Interviewer: A methionine in a loop, flanked by leucine and valine, stands out at this site on the universal stress protein from Cohnella. Facing it is a 64-residue minibinder.

Target sequence: MIFKHILVPYDGSKSSARALDKAIELVKGNAATQLTVAHVINLQPVVLADMTFAQPDAYQDQVREQGNAIIDKVKEITGDLPLSDVVVLAGSPAQAIIDYAENSDCDLIVMGSRGLSSFKELMVGSVSHNVILHAHIPVMIMK

Starting binder: MTLAELIEKLVDFLLERGDSAILSFPGPGEVEVEVDGKRYREPSLDAAIQRVFDENGVPPLYLQ

Backbone model:
């Protein structure tokens, strides 16, 4: 096993779950490998009359609560891995994933071919497509 | 073909033969594809796909 830091984008879809399972398999083959699972959320401000307002507190609480549930689920799955963590990223999914991988010196991204909103007849979703093109490190795509 | 269409064709071909595919664009004029433990290094995605297709008996992209 030759990877030092594996990044797994996770959105709760079946393909992202298979990506996480594969990354865990790779990490168990080498205890020195770091694993980061990333969930991306969007808390963009509301713009009215050329003014910018934060989203309502109830909506922000709901998004954070959904993110916390994903974090808790991932922690159950990865709980016995010594070099694992879970992060929540904000922004456009592909760009947030790419930026995190670069800033953290990840050397592999393992991700699903499609996310929750992808059409069934497409083999590769838009997030996966953009990560493949722009991350400039190896990307393992899970069916 | 667009870059998006090329990536989709390559990934579709790779995933029909296995559970996963590894692709990377390490820098300008460099594309790496891994199929069944074999690594292909080509200066463009077109070239990488054509080489994978040639070695697997698939007709050239312009005939598909």
């Amino acid at each position: 096993m030759i990877f030092k830091h594996i990044l797994v984008p996770y959105d709760g879809s079946k393909s992202s779950a298979r990506a996480l399972d594969k990354a865990i398999e790779l990490v168990k083959g080498n205890a020195a490998t770091q694993l980061t699972v990333a969930h991306v959320i969007n808390l963009q401000p509301v713009v009215l009359a050329d003014m910018t307002f934060a989203q309502p507190d109830a909506y922000q609480d709901q998004v954070r609560e959904q993110g916390n549930a994903i974090i808790d689920k991932v922690k159950e799955i990865t709980g016995d891995l010594p070099l694992s963590d879970v992060v929540v990223l904000a922004g456009s999914p592909a760009q947030a994933i790419i930026d995190y991988a670069e800033n953290s010196d990840c050397d592999l991204i393992v991700m699903g071919s499609r996310g929750l909103s992808s059409f069934k007849e497409l083999m590769v979703g838009s997030v996966s497509h953009n990560v493949i093109l722009h991350a400039h490190i190896p990307v393992m795509i899970m069916k | 073909m667009t870059l998006a269409e090329l990536i989709e064709k390559l990934v579709d071909f790779l995933l029909e033969r296995g559970d996963s595919a590894i692709l990377s664009f390490p820098g300008p004029g460099e594309v790496e594809v891994e199929v069944d433990g074999k690594r292909y290094r080509e200066p463009s995605l077109d070239a990488a796909i054509q080489r994978v297709f040639d070695e697997n008996g698939v007709p050239p992209l312009y005939l598909q």

How do they meet?

Designer: Every structure here is computed, and every effect reflects a prediction model's assessment of the interface, with nothing measured. The binder's first strand pairs with a target strand, A21 and L23 making backbone hydrogen bonds to target I141 and V139. Its first helix lays L3 and I7 against a target helix, and V11 and D12 against the target loop holding that methionine, M123. Each trial is compared with the working design, the best so far.

Interviewer: What does the binder change F25Y do?

Designer: Computed binding goes down sharply. F25, in the loop after the first strand, rests against target I132 and L133 and makes a backbone hydrogen bond to H136. With tyrosine, the binder has no reliable placement. The added hydroxyl may be hard to accommodate against that nonpolar patch.

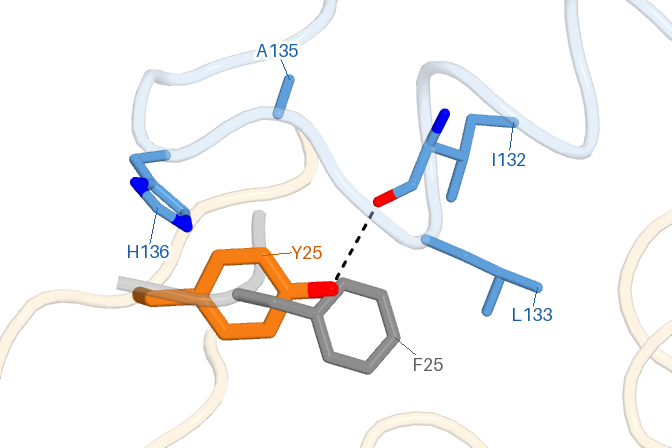
F25Y, with the old side chain in gray, the new one in orange, and target I132, L133, A135 and H136 in blue. Throughout, dashed lines are the polar contacts of just the one model drawn; a bond that most other predictions lack is treated as absent in the text.

Interviewer: And I22S, in the first strand?

Designer: It is strongly disfavored by the calculation. I22 lies against target M140, while the serine variant finds no convincing fit. A small polar side chain probably cannot cover methionine as isoleucine does.

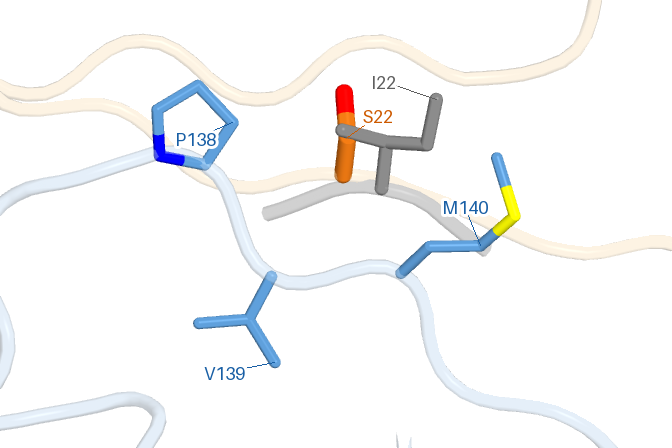
I22S laid onto the earlier design's pose, with target P138, V139 and M140.

Interviewer: What about its neighbor, with L23Y?

Designer: That is predicted to be highly deleterious. L23 pairs with target V139 through the backbone, and with tyrosine the whole arrangement becomes uncertain. Tyrosine has the same backbone groups, so the fit of the side chain is the likelier problem.

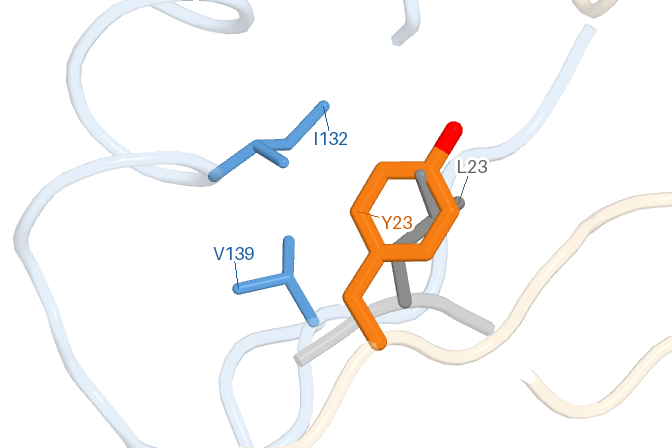
L23Y laid onto the earlier design's pose, with target I132 and V139.

Interviewer: How does I7N fare in the first helix?

Designer: The variant is predicted to bind far more weakly. I7 nestles against target I132 and L133, and asparagine leaves no dependable complex. Burying an amide there would presumably cost hydrogen bonds to water without replacing them.

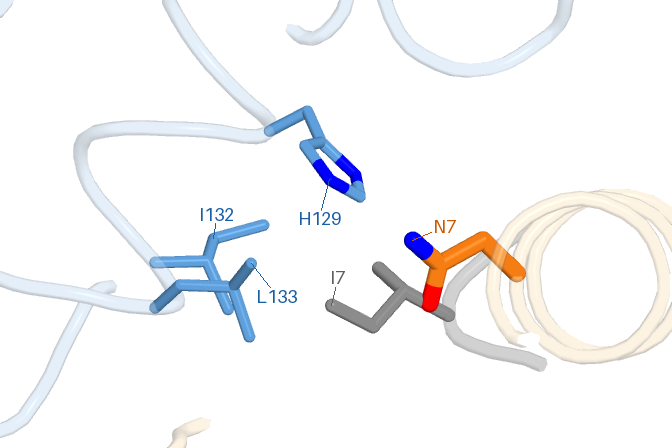
I7N laid onto the earlier design's pose, with target H129, I132 and L133.

Interviewer: And R39E, in the third strand?

Designer: Computed binding drops steeply. R39 only grazes target I2, yet the glutamate variant cannot be placed with confidence. The charge is reversed, but that faint contact does not explain the loss.

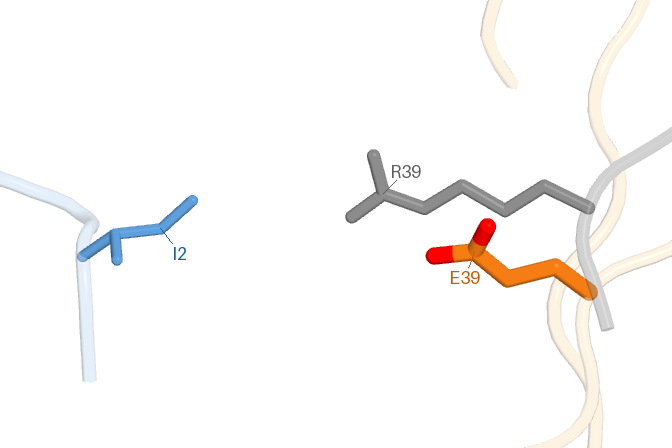
R39E, shown with target I2.

Interviewer: What happens with L23M?

Designer: The calculation strongly disfavors it. The pairing with target V139 gives way to an uncertain model. Since flexible, nonpolar methionine fares badly as well as tyrosine, leucine's particular shape may matter.

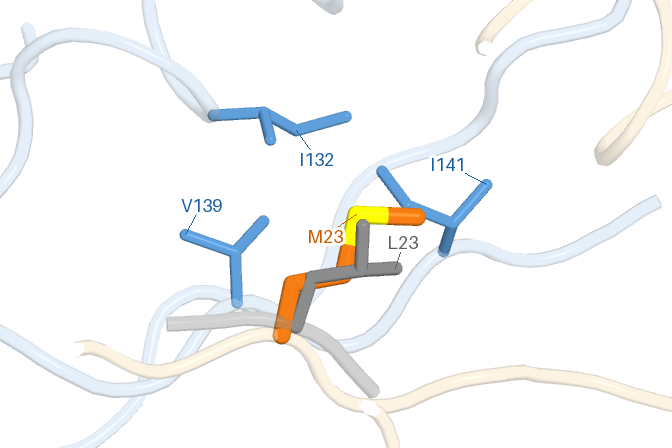
L23M, with target I132, V139 and I141.

Interviewer: What of E8I together with I22L?

Designer: The pair is predicted to be deleterious, though less severely. Helix residue E8 brushes target L122 and M123, and binder I22 meets target M140; the variant has no settled position. Keeping position 22 nonpolar is not enough in this combination, but neither change can be blamed alone.

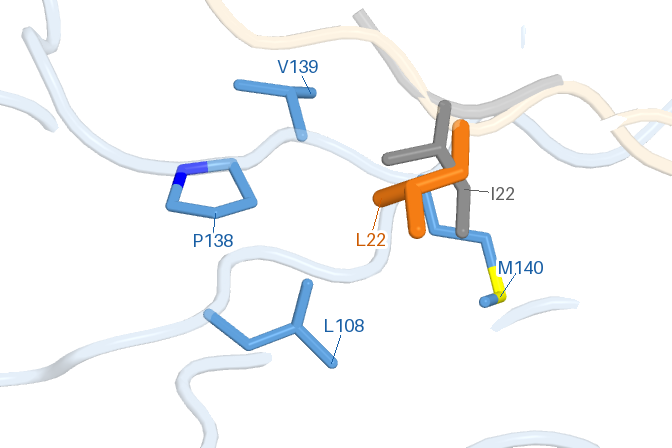
I22L, with target L108, P138, V139 and M140.

Interviewer: And I22T by itself?

Designer: Computed binding goes down a long way, with no trustworthy fit to replace the contact with target M140. Threonine branches near the backbone as isoleucine does, which suits strands, so the loss suggests that size and nonpolar surface count too.

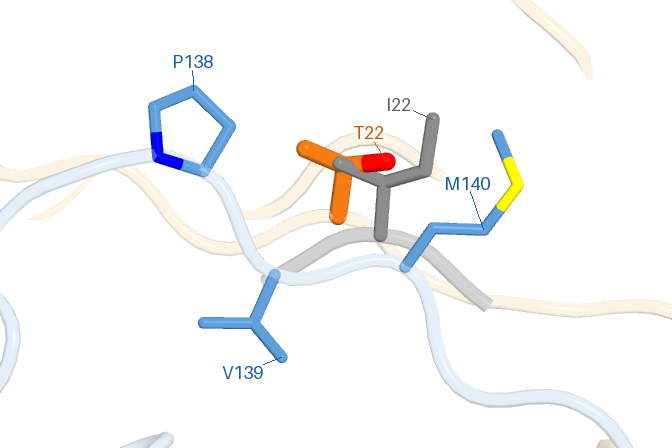
I22T laid onto the earlier design's pose, with target P138, V139 and M140.

Interviewer: How about D19E, in the loop before the first strand?

Designer: Much weaker binding is predicted. D19 makes a backbone hydrogen bond with target K143, whereas the glutamate variant's placement is unresolved. The charge is unchanged, so the shorter side chain may help shape the loop.

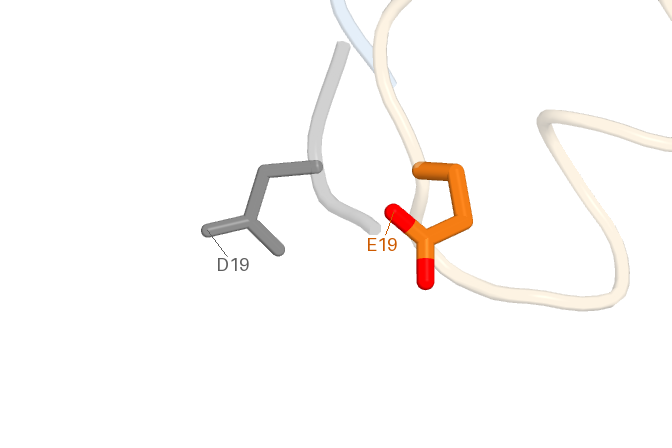
D19E, with no target residue close enough to be drawn.

Interviewer: What comes of combining A4L and D12Y?

Designer: Together they are heavily disfavored by the calculation. In the first helix, A4 skims target H129 and D12 lies against target M123; afterward no contacts can be trusted. Either larger side chain might crowd the interface.

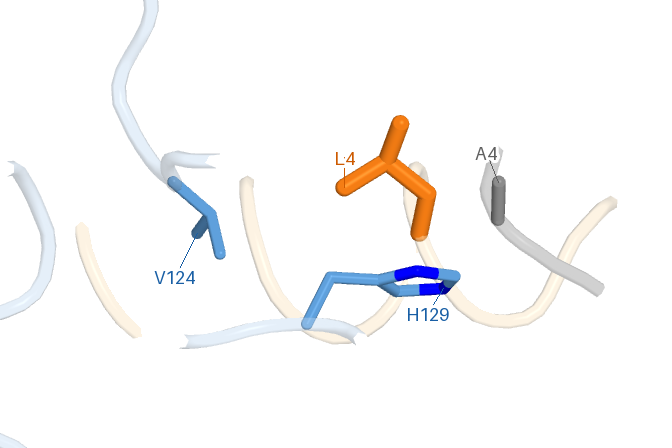
A4L, with target V124 and H129.

Interviewer: How does the trial with I22R and L63A turn out?

Designer: It is predicted to be very deleterious. I22 covers target M140, while binder L63, in the terminal loop, has no consistent target contact. With both changed, the model cannot settle on a complex. A charged arginine seems a poor partner for methionine, though the trial does not separate the two changes. The starting sequence remains the working design.

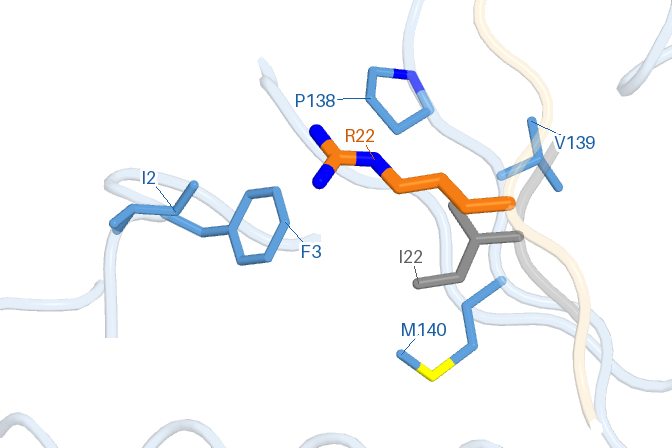
I22R laid onto the earlier design's pose, with target I2, F3, P138, V139 and M140.

Interviewer: And D12R?

Designer: Computed binding goes up sharply. Arginine keeps the contact with target M123 and adds a hydrogen bond to the backbone of target E121. Binder E8 also gains one, to the backbone of target V124. Arginine's side chain is long and can donate hydrogen bonds where aspartate's cannot, which plausibly secures the helix against this loop. This becomes the working design.

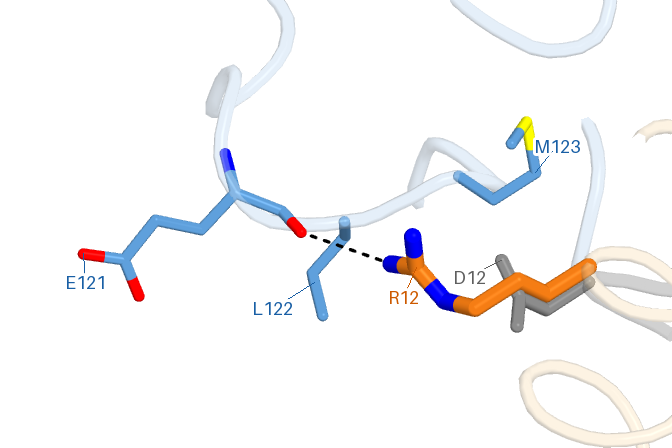
D12R, with target E121, L122 and M123.

Interviewer: What does G18A do, in the loop after that helix?

Designer: The variant is predicted to bind more weakly, so glycine stays. Both residues only graze target K143, but farther along the interface binder F25 loses its backbone hydrogen bond to target H136. Glycine permits backbone angles that alanine resists, so the change may strain the turn and shift the strand that follows.

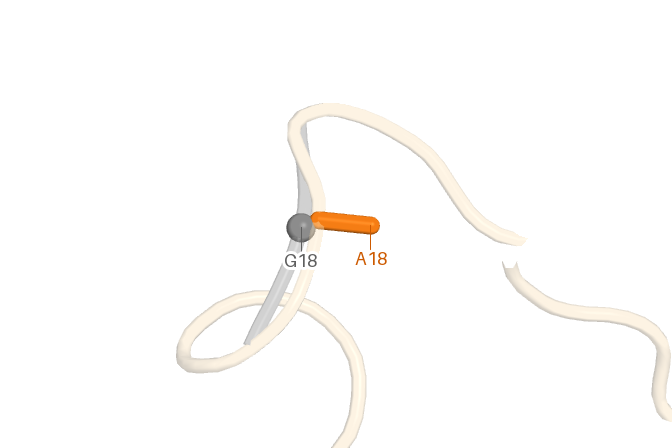
G18A, with no target residue close enough to be drawn.

Interviewer: What about L3E with S20N?

Designer: The pair is predicted to be beneficial, and both changes enter the working design. Near the start of the helix, E3 lies against target L133 as leucine does. In the first strand, N20 keeps serine's contacts with target M140 and M142. Negative charge often stabilizes the beginning of a helix, and asparagine offers more surface than serine, but the unchanged partners do not explain the gain or show which change supplies it.

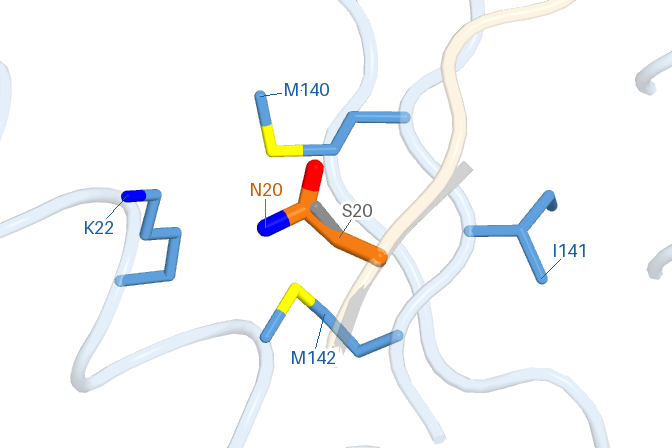
S20N, with target K22, M140, I141 and M142.

Interviewer: And E32I, in the second strand?

Designer: It is favored by the calculation and carried forward. Neither glutamate nor isoleucine makes a lasting contact with the target, so the interface offers no direct explanation. Isoleucine is well suited to strands and may steady the binder's own sheet.

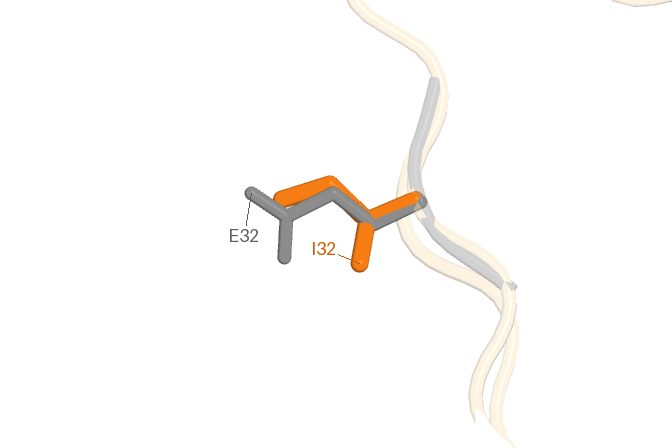
E32I, with no target residue close enough to be drawn.

Interviewer: How does I22T fare in this working design?

Designer: Computed binding again falls steeply. I22 now touches target P138 as well as M140, and threonine leaves the binder without a credible position. The same result in two backgrounds strengthens the inference that this spot needs isoleucine's nonpolar bulk.

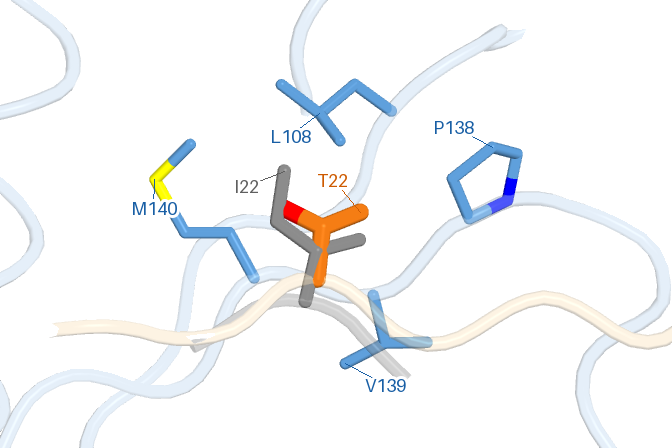
I22T, with target L108, P138, V139 and M140.

Interviewer: What happens when D19W accompanies F25Q?

Designer: That variant is predicted to bind much more weakly. In the working design, D19 bonds to the backbone of target K143, and F25 covers target I132 and L133 while bonding to H136. After the changes, no arrangement is reliable. Tryptophan could distort one loop, and glutamine removes an aromatic ring from the other, but their shares of the loss are unknown.

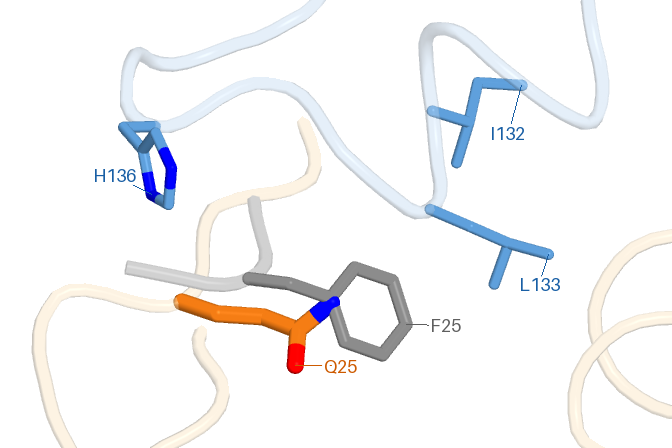
F25Q, with target I132, L133 and H136.

Interviewer: And S24M, at the end of the first strand?

Designer: The calculation disfavors it by a wide margin. S24 makes only glancing contact with target I137 and P138, and the methionine variant has no well-defined fit. There may be too little room for a longer side chain, though such light contacts do not establish that.

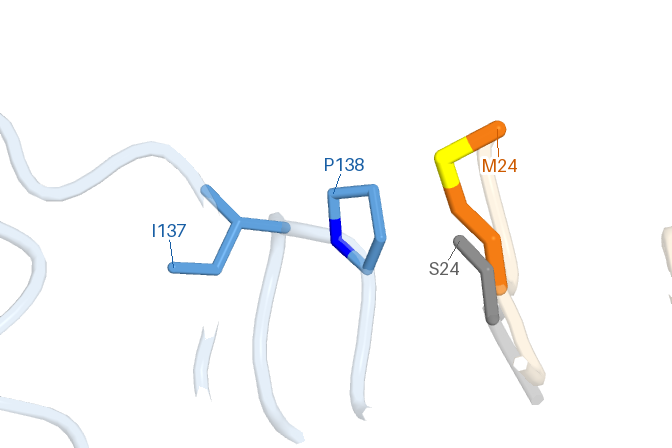
S24M, with target I137 and P138.

Interviewer: Which design ranks highest overall?

Designer: The one carrying L3E, D12R, S20N and E32I. It is predicted to bind far more tightly than the start, and its interface is modelled with confidence.

Final binder: MTEAELIEKLVRFLLERGDNAILSFPGPGEVIVEVDGKRYREPSLDAAIQRVFDENGVPPLYLQ

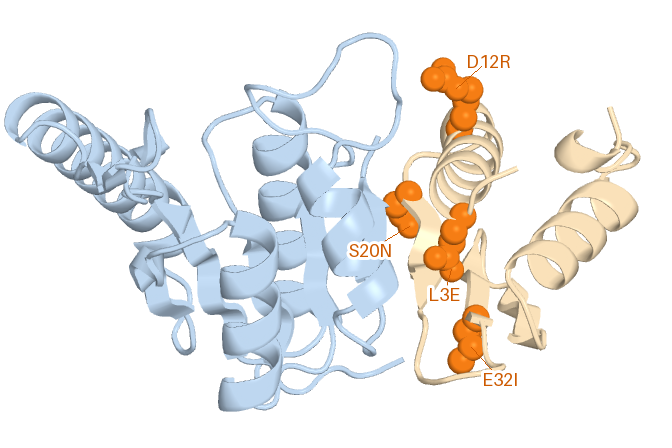
The whole final complex, with the target in pale blue, the binder in pale orange, and the side chains that differ from the start as orange spheres.

Interviewer: So what does this target want from a binder?

Designer: The predictions favor backbone pairing along the target from V139 to K143, supplied by binder L23, A21 and D19, with closely fitted nonpolar side chains around it. Binder I7, L23 and F25 gather on target I132, with I7 and F25 also covering target L133, while isoleucine at binder position 22 lies over target P138 and M140.

At the target's M123 loop, they favor nonpolar contact from binder V11 and L15, plus side chains that can hydrogen bond to the loop's backbone, namely arginine at 12 and glutamate at 8. They also prefer E3 and N20 as a pair, and isoleucine at 32, away from the interface.

They argue against polar replacements at binder positions 7, 22 and 25, larger residues in place of G18, D19 or S24, and reversing the charge of R39. Even changes that look conservative, such as F25Y, L23M and D19E, bring large losses in computed binding, so shape appears to matter here as well as chemical class.